Engineering a nanobody against a DinB-like protein

The target is a DinB-like domain-containing protein from Bacteroidota: MNIKKVEQQTIDVISQWQSDLNNFSMEQLLQKPAENSWSIGQVYIHLWMAAKGFFFKNIQRIATNDEKVKNGGSKTFSGYAVYIFGTMPSIKIEMPTSVSVQPNQPESKEQLIARMEEVKTMVHQAAAILPSLNSNAKVKHPFLGYLSAAEWFRLCIMHFNHHIQQKQRIKNHFGF

The starting nanobody, numbered sequentially along its chain, is: EVQLVESGGGLVQAGGSLRLSCVASGITISKNRVAWYRQPPGNERDWVATILKDVTFYADSVKGRFTVSRDNAKNTLYLQMNSLEPEDTATYYCWDNTNKIWGQGTLVTVSS

The two are predicted to dock like this:
Amino acid sequence: MNIKKVEQQTIDVISQWQSDLNNFSMEQLLQKPAENSWSIGQVYIHLWMAAKGFFFKNIQRIATNDEKVKNGGSKTFSGYAVYIFGTMPSIKIEMPTSVSVQPNQPESKEQLIARMEEVKTMVHQAAAILPSLNSNAKVKHPFLGYLSAAEWFRLCIMHFNHHIQQKQRIKNHFGF
Amino acid sequence: EVQLVESGGGLVQAGGSLRLSCVASGITISKNRVAWYRQPPGNERDWVATILKDVTFYADSVKGRFTVSRDNAKNTLYLQMNSLEPEDTATYYCWDNTNKIWGQGTLVTVSS
């Protein structure tokens, strides 16, 4: 994996999400197309939660020799497919727990701006340390199997890309 | 000879502060993954903080109170400990993950 290229591509995708954020009013961010559907604001919160609390948390575990870290282990069949195609085919694969049920609504536009900047900072920090981490040190993903720090790092861009269509469908629903 | 030597431990009242130092000799730690661990009396060593490059990580129990840093010119790792609690009482060890070397430890006692 070209760490610098993936880093830059991930930053570019997050920057596109930030640029779109500048074009939404707070009212637009809070509107839900249906009772059981997410608002655009909830999609932003979800992206932040997955990055901070899941992808980069597991990179931290590897960097700090956490008890969940295993030397070795393999991906599942679904795990190999995700990394061969570079896409997340299902919402269940991206989040294993209740975070994906209904993310919190954002409190303000400023909160979302700050959270996207926080994710960018985590992308840069992870990219800086990846070359120093043992590729055999892995943490288990419930659906993808054992993933290295580099593989956890690459999930961030896949996850942001996965939700682009959802954002666009919400925009089209309301005519933004 | 290769060694890590901790210093700065001692007796401090709850709410106080201490700064621990870990001086490396025989190796250079400026590029290494280095960490602080602590061993409370009668317990196993617990991870406290790690620094790798300029990126730092903290155990939840010390986040916001402890700061890890290093001075590459002095080949020294630091742990600034603020708002100390009796539960922070432990022998604190410096660890160089790159060379798999422990220091000898420095005792910190936090009185109530």

All structures and binding outcomes here come from prediction, not measurement.

The first mutant combines R33->Y in CDR1, L52->I in CDR2 and T98->N in CDR3. The binder's R33 hydrogen-bonds to the backbone of target helix residues I62 and A63, L52 rests against target I129 and S132, and T98 has no steady partner. Placed in the starting design, our initial baseline, these swaps shift predicted binding very unfavorably. No reliable pose emerges, so the cause cannot be traced.

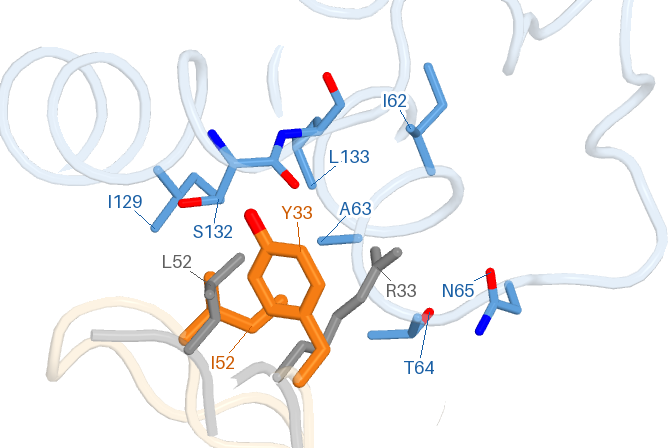
R33->Y and L52->I overlaid on the baseline pose near target I62, A63 and I129, with old side chains gray, new ones orange and target residues blue. Dashes in these pictures mark polar contacts in a single prediction; the discussion ignores those that don't recur across predictions.

The next swaps are N32->A, K53->L and N97->Q. In the binder, N32 has no steady contact, K53 grazes target A128 and S132, and N97 hydrogen-bonds to target loop residue N65. Benchmarked against the baseline, the mutant ranks lower for predicted binding. L53 reaches target I129, but the longer Q97 touches N65 without bonding to it, a loss that may outweigh the new nonpolar contact.

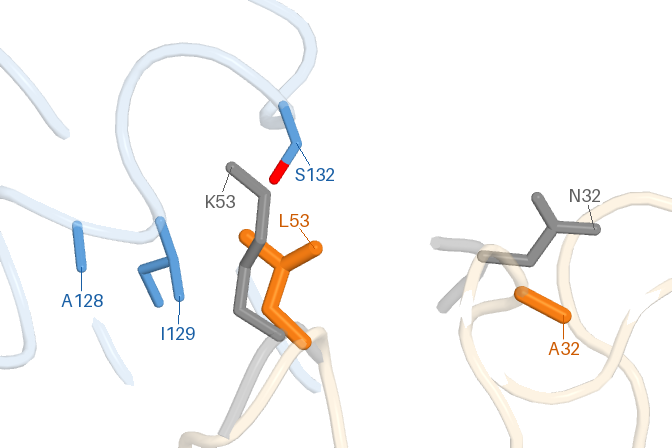
K53->L and N32->A, with target A128, I129 and S132.

Another mutant pairs L52->I and T98->N with V34->L in CDR1. Of the old residues, only L52 steadily engages the target, at I129 and S132. In the prediction, the combination appears to boost binding, and it becomes the baseline. I52 keeps target I129 and trades S132 for A63, while L34 and N98 make no steady contact. Branched isoleucine may fit these nonpolar neighbors better, although its contribution is not isolated.

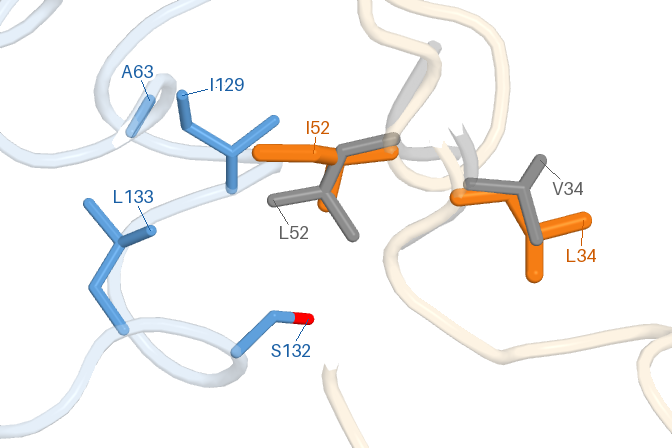
L52->I and V34->L, with target A63, I129 and S132.

Now come R33->V, T50->Y in CDR2 and W95->Y in CDR3. R33 bonds to the backbone of target I62 and A63, T50 brushes target A63 and T64, and W95 skims target N65. Against the baseline, this mutant is predicted to be a far poorer binder. Its placement is uncertain, but valine cannot supply a side-chain hydrogen bond, and tyrosine may crowd position 50.

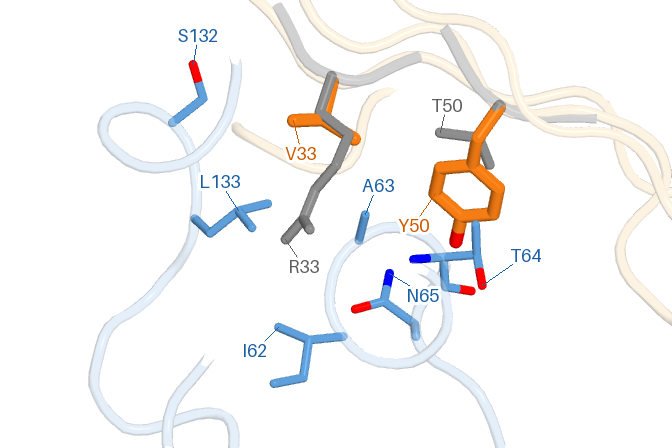
R33->V and T50->Y overlaid on the baseline pose, with target I62, A63 and T64.

Two adjacent CDR1 swaps follow, N32->G and R33->Y. N32 has no steady partner, while R33 bonds to the backbone of target I62 and A63. Predicted affinity improves, and both swaps join the baseline. Y33 retains the A63 backbone bond and lies against target A63, S132 and L133, although I52 loses touch with A63. Tyrosine plausibly offers a useful pairing of polar tip and broad ring.

All the first mutant's swaps are now present, accompanied by G32 and L34. Neither of those steadily touches the target, so they may help by adjusting the shape of CDR1.

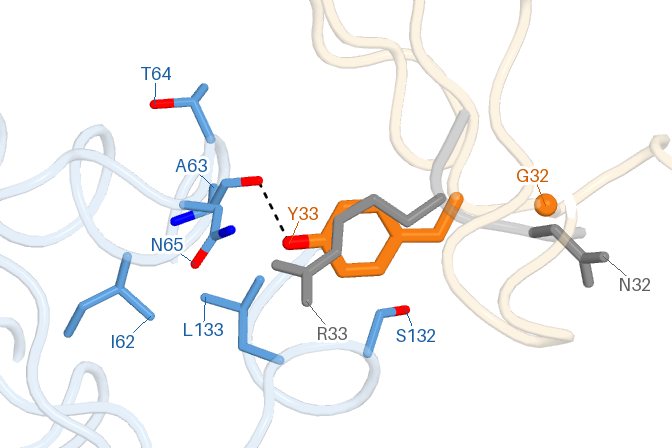
R33->Y and N32->G, with target A63, S132 and L133.

The next mutant carries Y33->L and V55->I. Y33 bridges the target's A63 backbone and S132 and L133, while V55 in CDR2 sits against target helix residues Q125 and I129. For predicted binding, the pair is strongly detrimental. No dependable complex is obtained. Leucine lacks both ring and hydroxyl, though the larger I55 could also contribute.

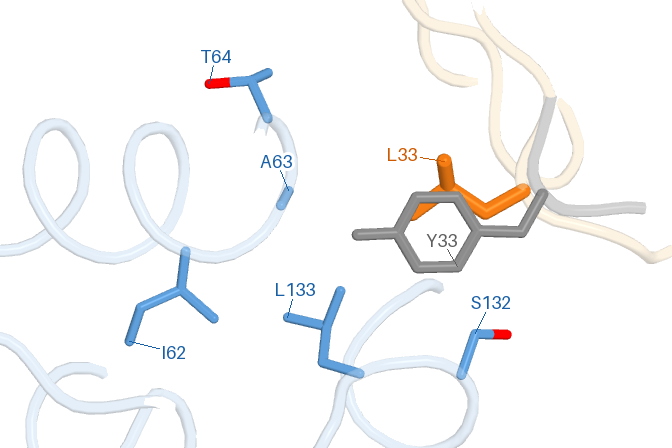
Y33->L overlaid on the baseline pose, with target A63, S132 and L133.

Consider Y33->N, I52->T and Y58->S. Besides the Y33 bridge, these alter the contact of I52 with target I129 and the light touch of Y58 on target Q60. Introduced into the baseline, they shift predicted binding sharply for the worse. The pose is unresolved, but the smaller, polar side chains probably cover too little of this partly hydrophobic surface.

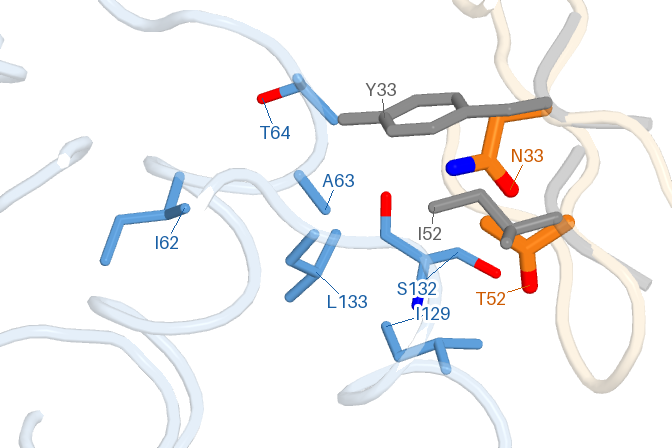
Y33->N and I52->T overlaid on the baseline pose, with target A63, I129 and L133.

Another combination is Y33->Q, I52->L and N99->S. Y33 holds the target's A63 backbone, I52 meets target I129, and N99 in CDR3 has no steady contact. The mutant ranks far below the baseline for predicted binding and yields no trustworthy pose. Glutamine can hydrogen-bond, so its flexibility and lack of a ring may be the difficulty.

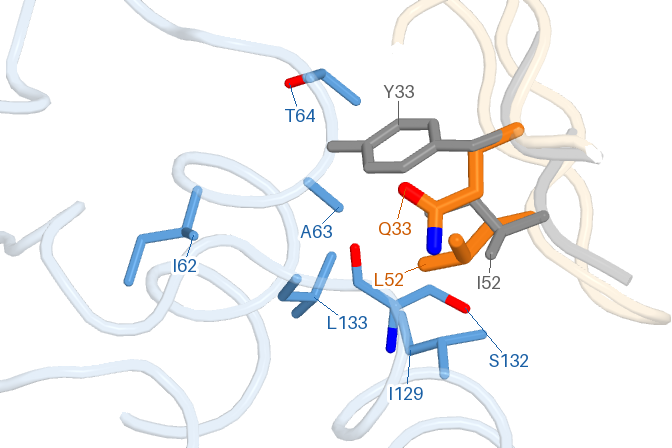
Y33->Q and I52->L overlaid on the baseline pose, with target A63, I129 and L133.

Y33->R and I52->L restore two starting residues, replacing the tyrosine that reaches target A63, S132 and L133 and the isoleucine beside target I129. In the model, this appears to compromise binding. R33 regains the backbone bonds to target I62 and A63, L52 touches I129 and S132, and the binder's T50 meets target T64. However, the L133 contact disappears, as does a baseline bond from the binder's K53 to the target's A128 backbone. Arginine seems a workable anchor that covers less of the site.

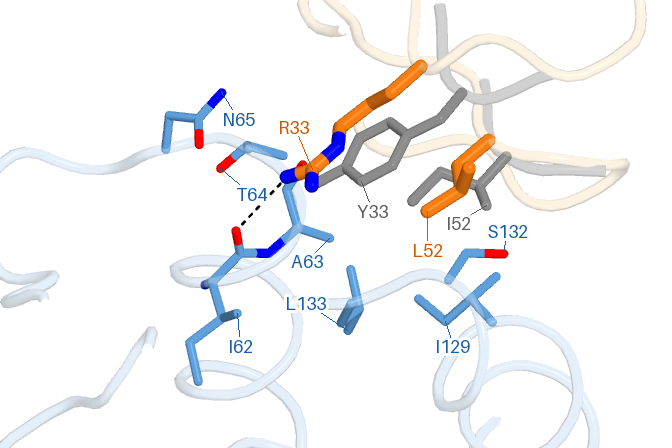
Y33->R and I52->L, with target I62, A63, I129 and S132.

Next are Y33->W, T50->N and K53->R. Y33 and K53 bond to the target backbone at A63 and A128 respectively, and T50 grazes target A63 and T64. The swaps are predicted to leave a much poorer binder. W33 contacts target A63, N65 and L133 but loses the hydrogen bond and S132. N50 now bonds to the A63 backbone, and R53 preserves the A128 bond. A larger ring, even with a substitute bond nearby, apparently does not replace tyrosine's fit, though all three swaps remain suspects.

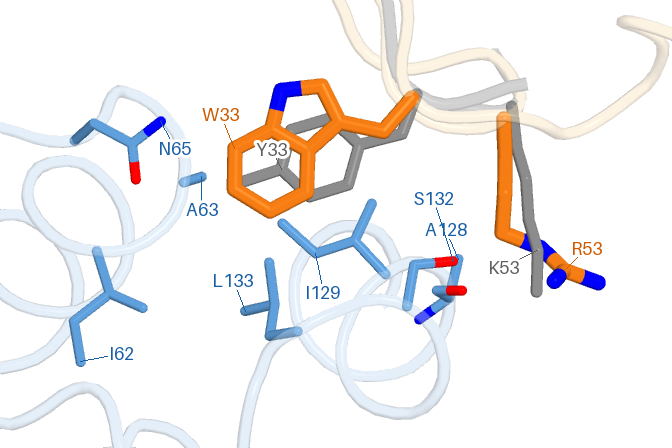
Y33->W and K53->R, with target A63, N65, A128 and L133.

T50->Y and F57->S redistribute bulk within CDR2. T50 sits lightly against target A63 and T64, whereas F57 spans target Q60, A63, T64 and I129. Predicted affinity is severely compromised. Both new residues hydrogen-bond to Q60, and Y50 covers Q60, A63 and T64, but neither reaches I129. The binder's Y33 also loses target S132 and L133. New polar bonds seem a poor exchange for a ring that joins both sides of the site.

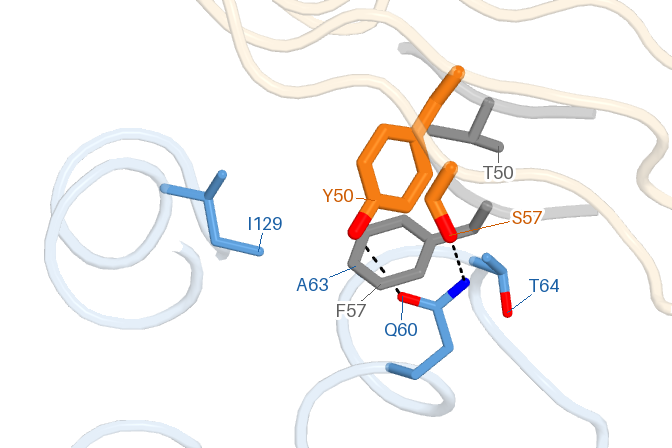
T50->Y and F57->S, with target Q60, A63, T64 and I129.

At the same positions, T50->V and F57->I replace the lightly touching threonine and the ring spanning target Q60 to I129. The pair is highly detrimental to modelled binding. V50 meets target T64 and I57 retains Q60 and T64, but position 57 loses A63 and I129, and K53 loses its bond to target A128. Hydrophobicity without phenylalanine's reach is probably insufficient.

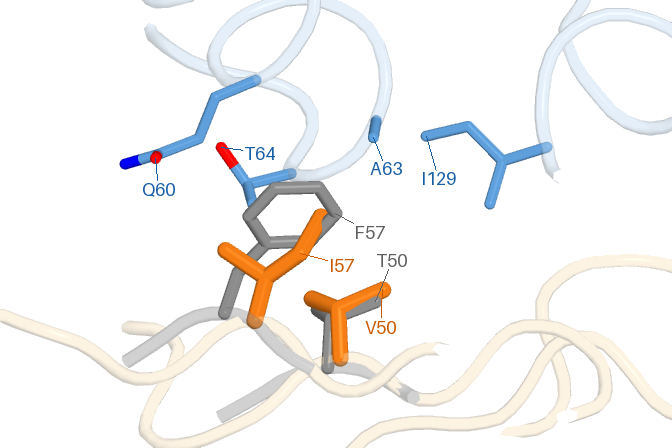
F57->I and T50->V, with target Q60, A63, T64 and I129.

I29->V and S30->E in CDR1, with N99->S in CDR3, change residues that have no steady target contact. Together they shift predicted binding favorably and are carried into the baseline. The new residues also stay clear of the target, though I52 regains target A63. The contacts offer little explanation, and an indirect effect on loop shape is only a possibility.

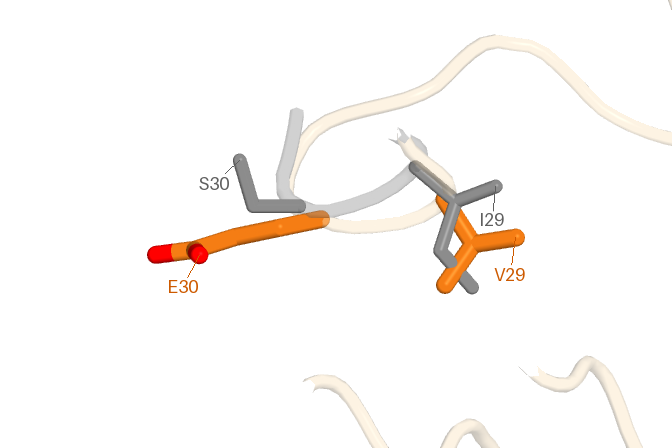
I29->V and S30->E, with no target residue close enough to be drawn.

The next mutant has Y33->H, T50->V and F57->Y. Y33 links target A63 with S132 and L133, T50 skims A63 and T64, and F57 covers Q60, A63, T64 and I129. Compared with the baseline, it ranks much lower for predicted binding. Y57 keeps phenylalanine's partners, V50 touches T64, and H33 keeps the A63 backbone bond but loses S132 and L133. The smaller ring at 33 is a likely cause, although an added hydroxyl at 57 or the loss of one at 50 could matter.

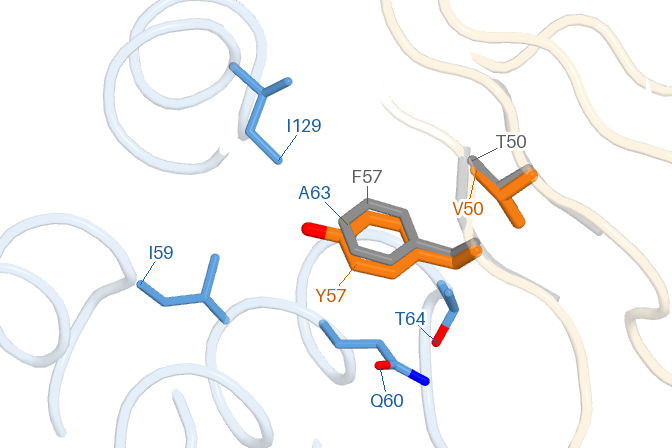
F57->Y and T50->V, with target Q60, A63, T64 and I129.

Y33->F, F57->K and N97->Y alter the residues that bond to the target's A63 backbone, cover its Q60 to I129 patch and bond to its N65, respectively. This appears to compromise predicted binding heavily, with no credible pose. Losing the hydroxyl at 33, placing a charge beside nonpolar residues and enlarging position 97 could each contribute.

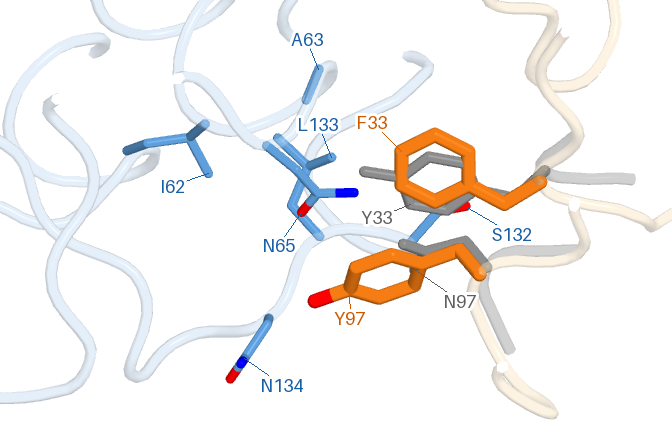
Y33->F and N97->Y overlaid on the baseline pose, with target A63, N65 and L133.

The best design carries I29->V, S30->E, N32->G, R33->Y, V34->L, L52->I, T98->N and N99->S. It is predicted to bind far better than the start, with a confidently modelled interface.

Its sequence is: EVQLVESGGGLVQAGGSLRLSCVASGITVEKGYLAWYRQPPGNERDWVATIIKDVTFYADSVKGRFTVSRDNAKNTLYLQMNSLEPEDTATYYCWDNNSKIWGQGTLVTVSS

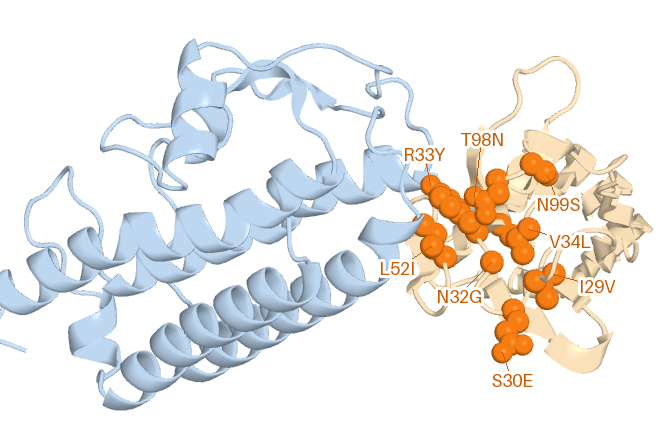
The final complex, with the target pale blue, the binder pale orange and side chains that differ from the start shown as orange spheres.

The predictions favor a binder that bridges the target's helical patches at Q60 to T64 and Q125 to S132. Tyrosine at binder position 33, accompanied by G32 and L34, bonds to the target's A63 backbone and reaches S132 and L133. Phenylalanine at 57 spans target Q60, A63, T64 and I129, while compact hydrophobic I52 and V55 also surround I129 and framework W47 rests against T64. At the edges, binder K53 bonds to the target's A128 backbone and N97 to target N65.

The predictions disfavor replacing Y33 or F57, changing the small T50, or putting a longer side chain at 97, even when new hydrogen bonds appear. Because every mutant combines swaps, these preferences are inferences from combinations, and a swap that fares badly among one set of neighbors may be favored among another.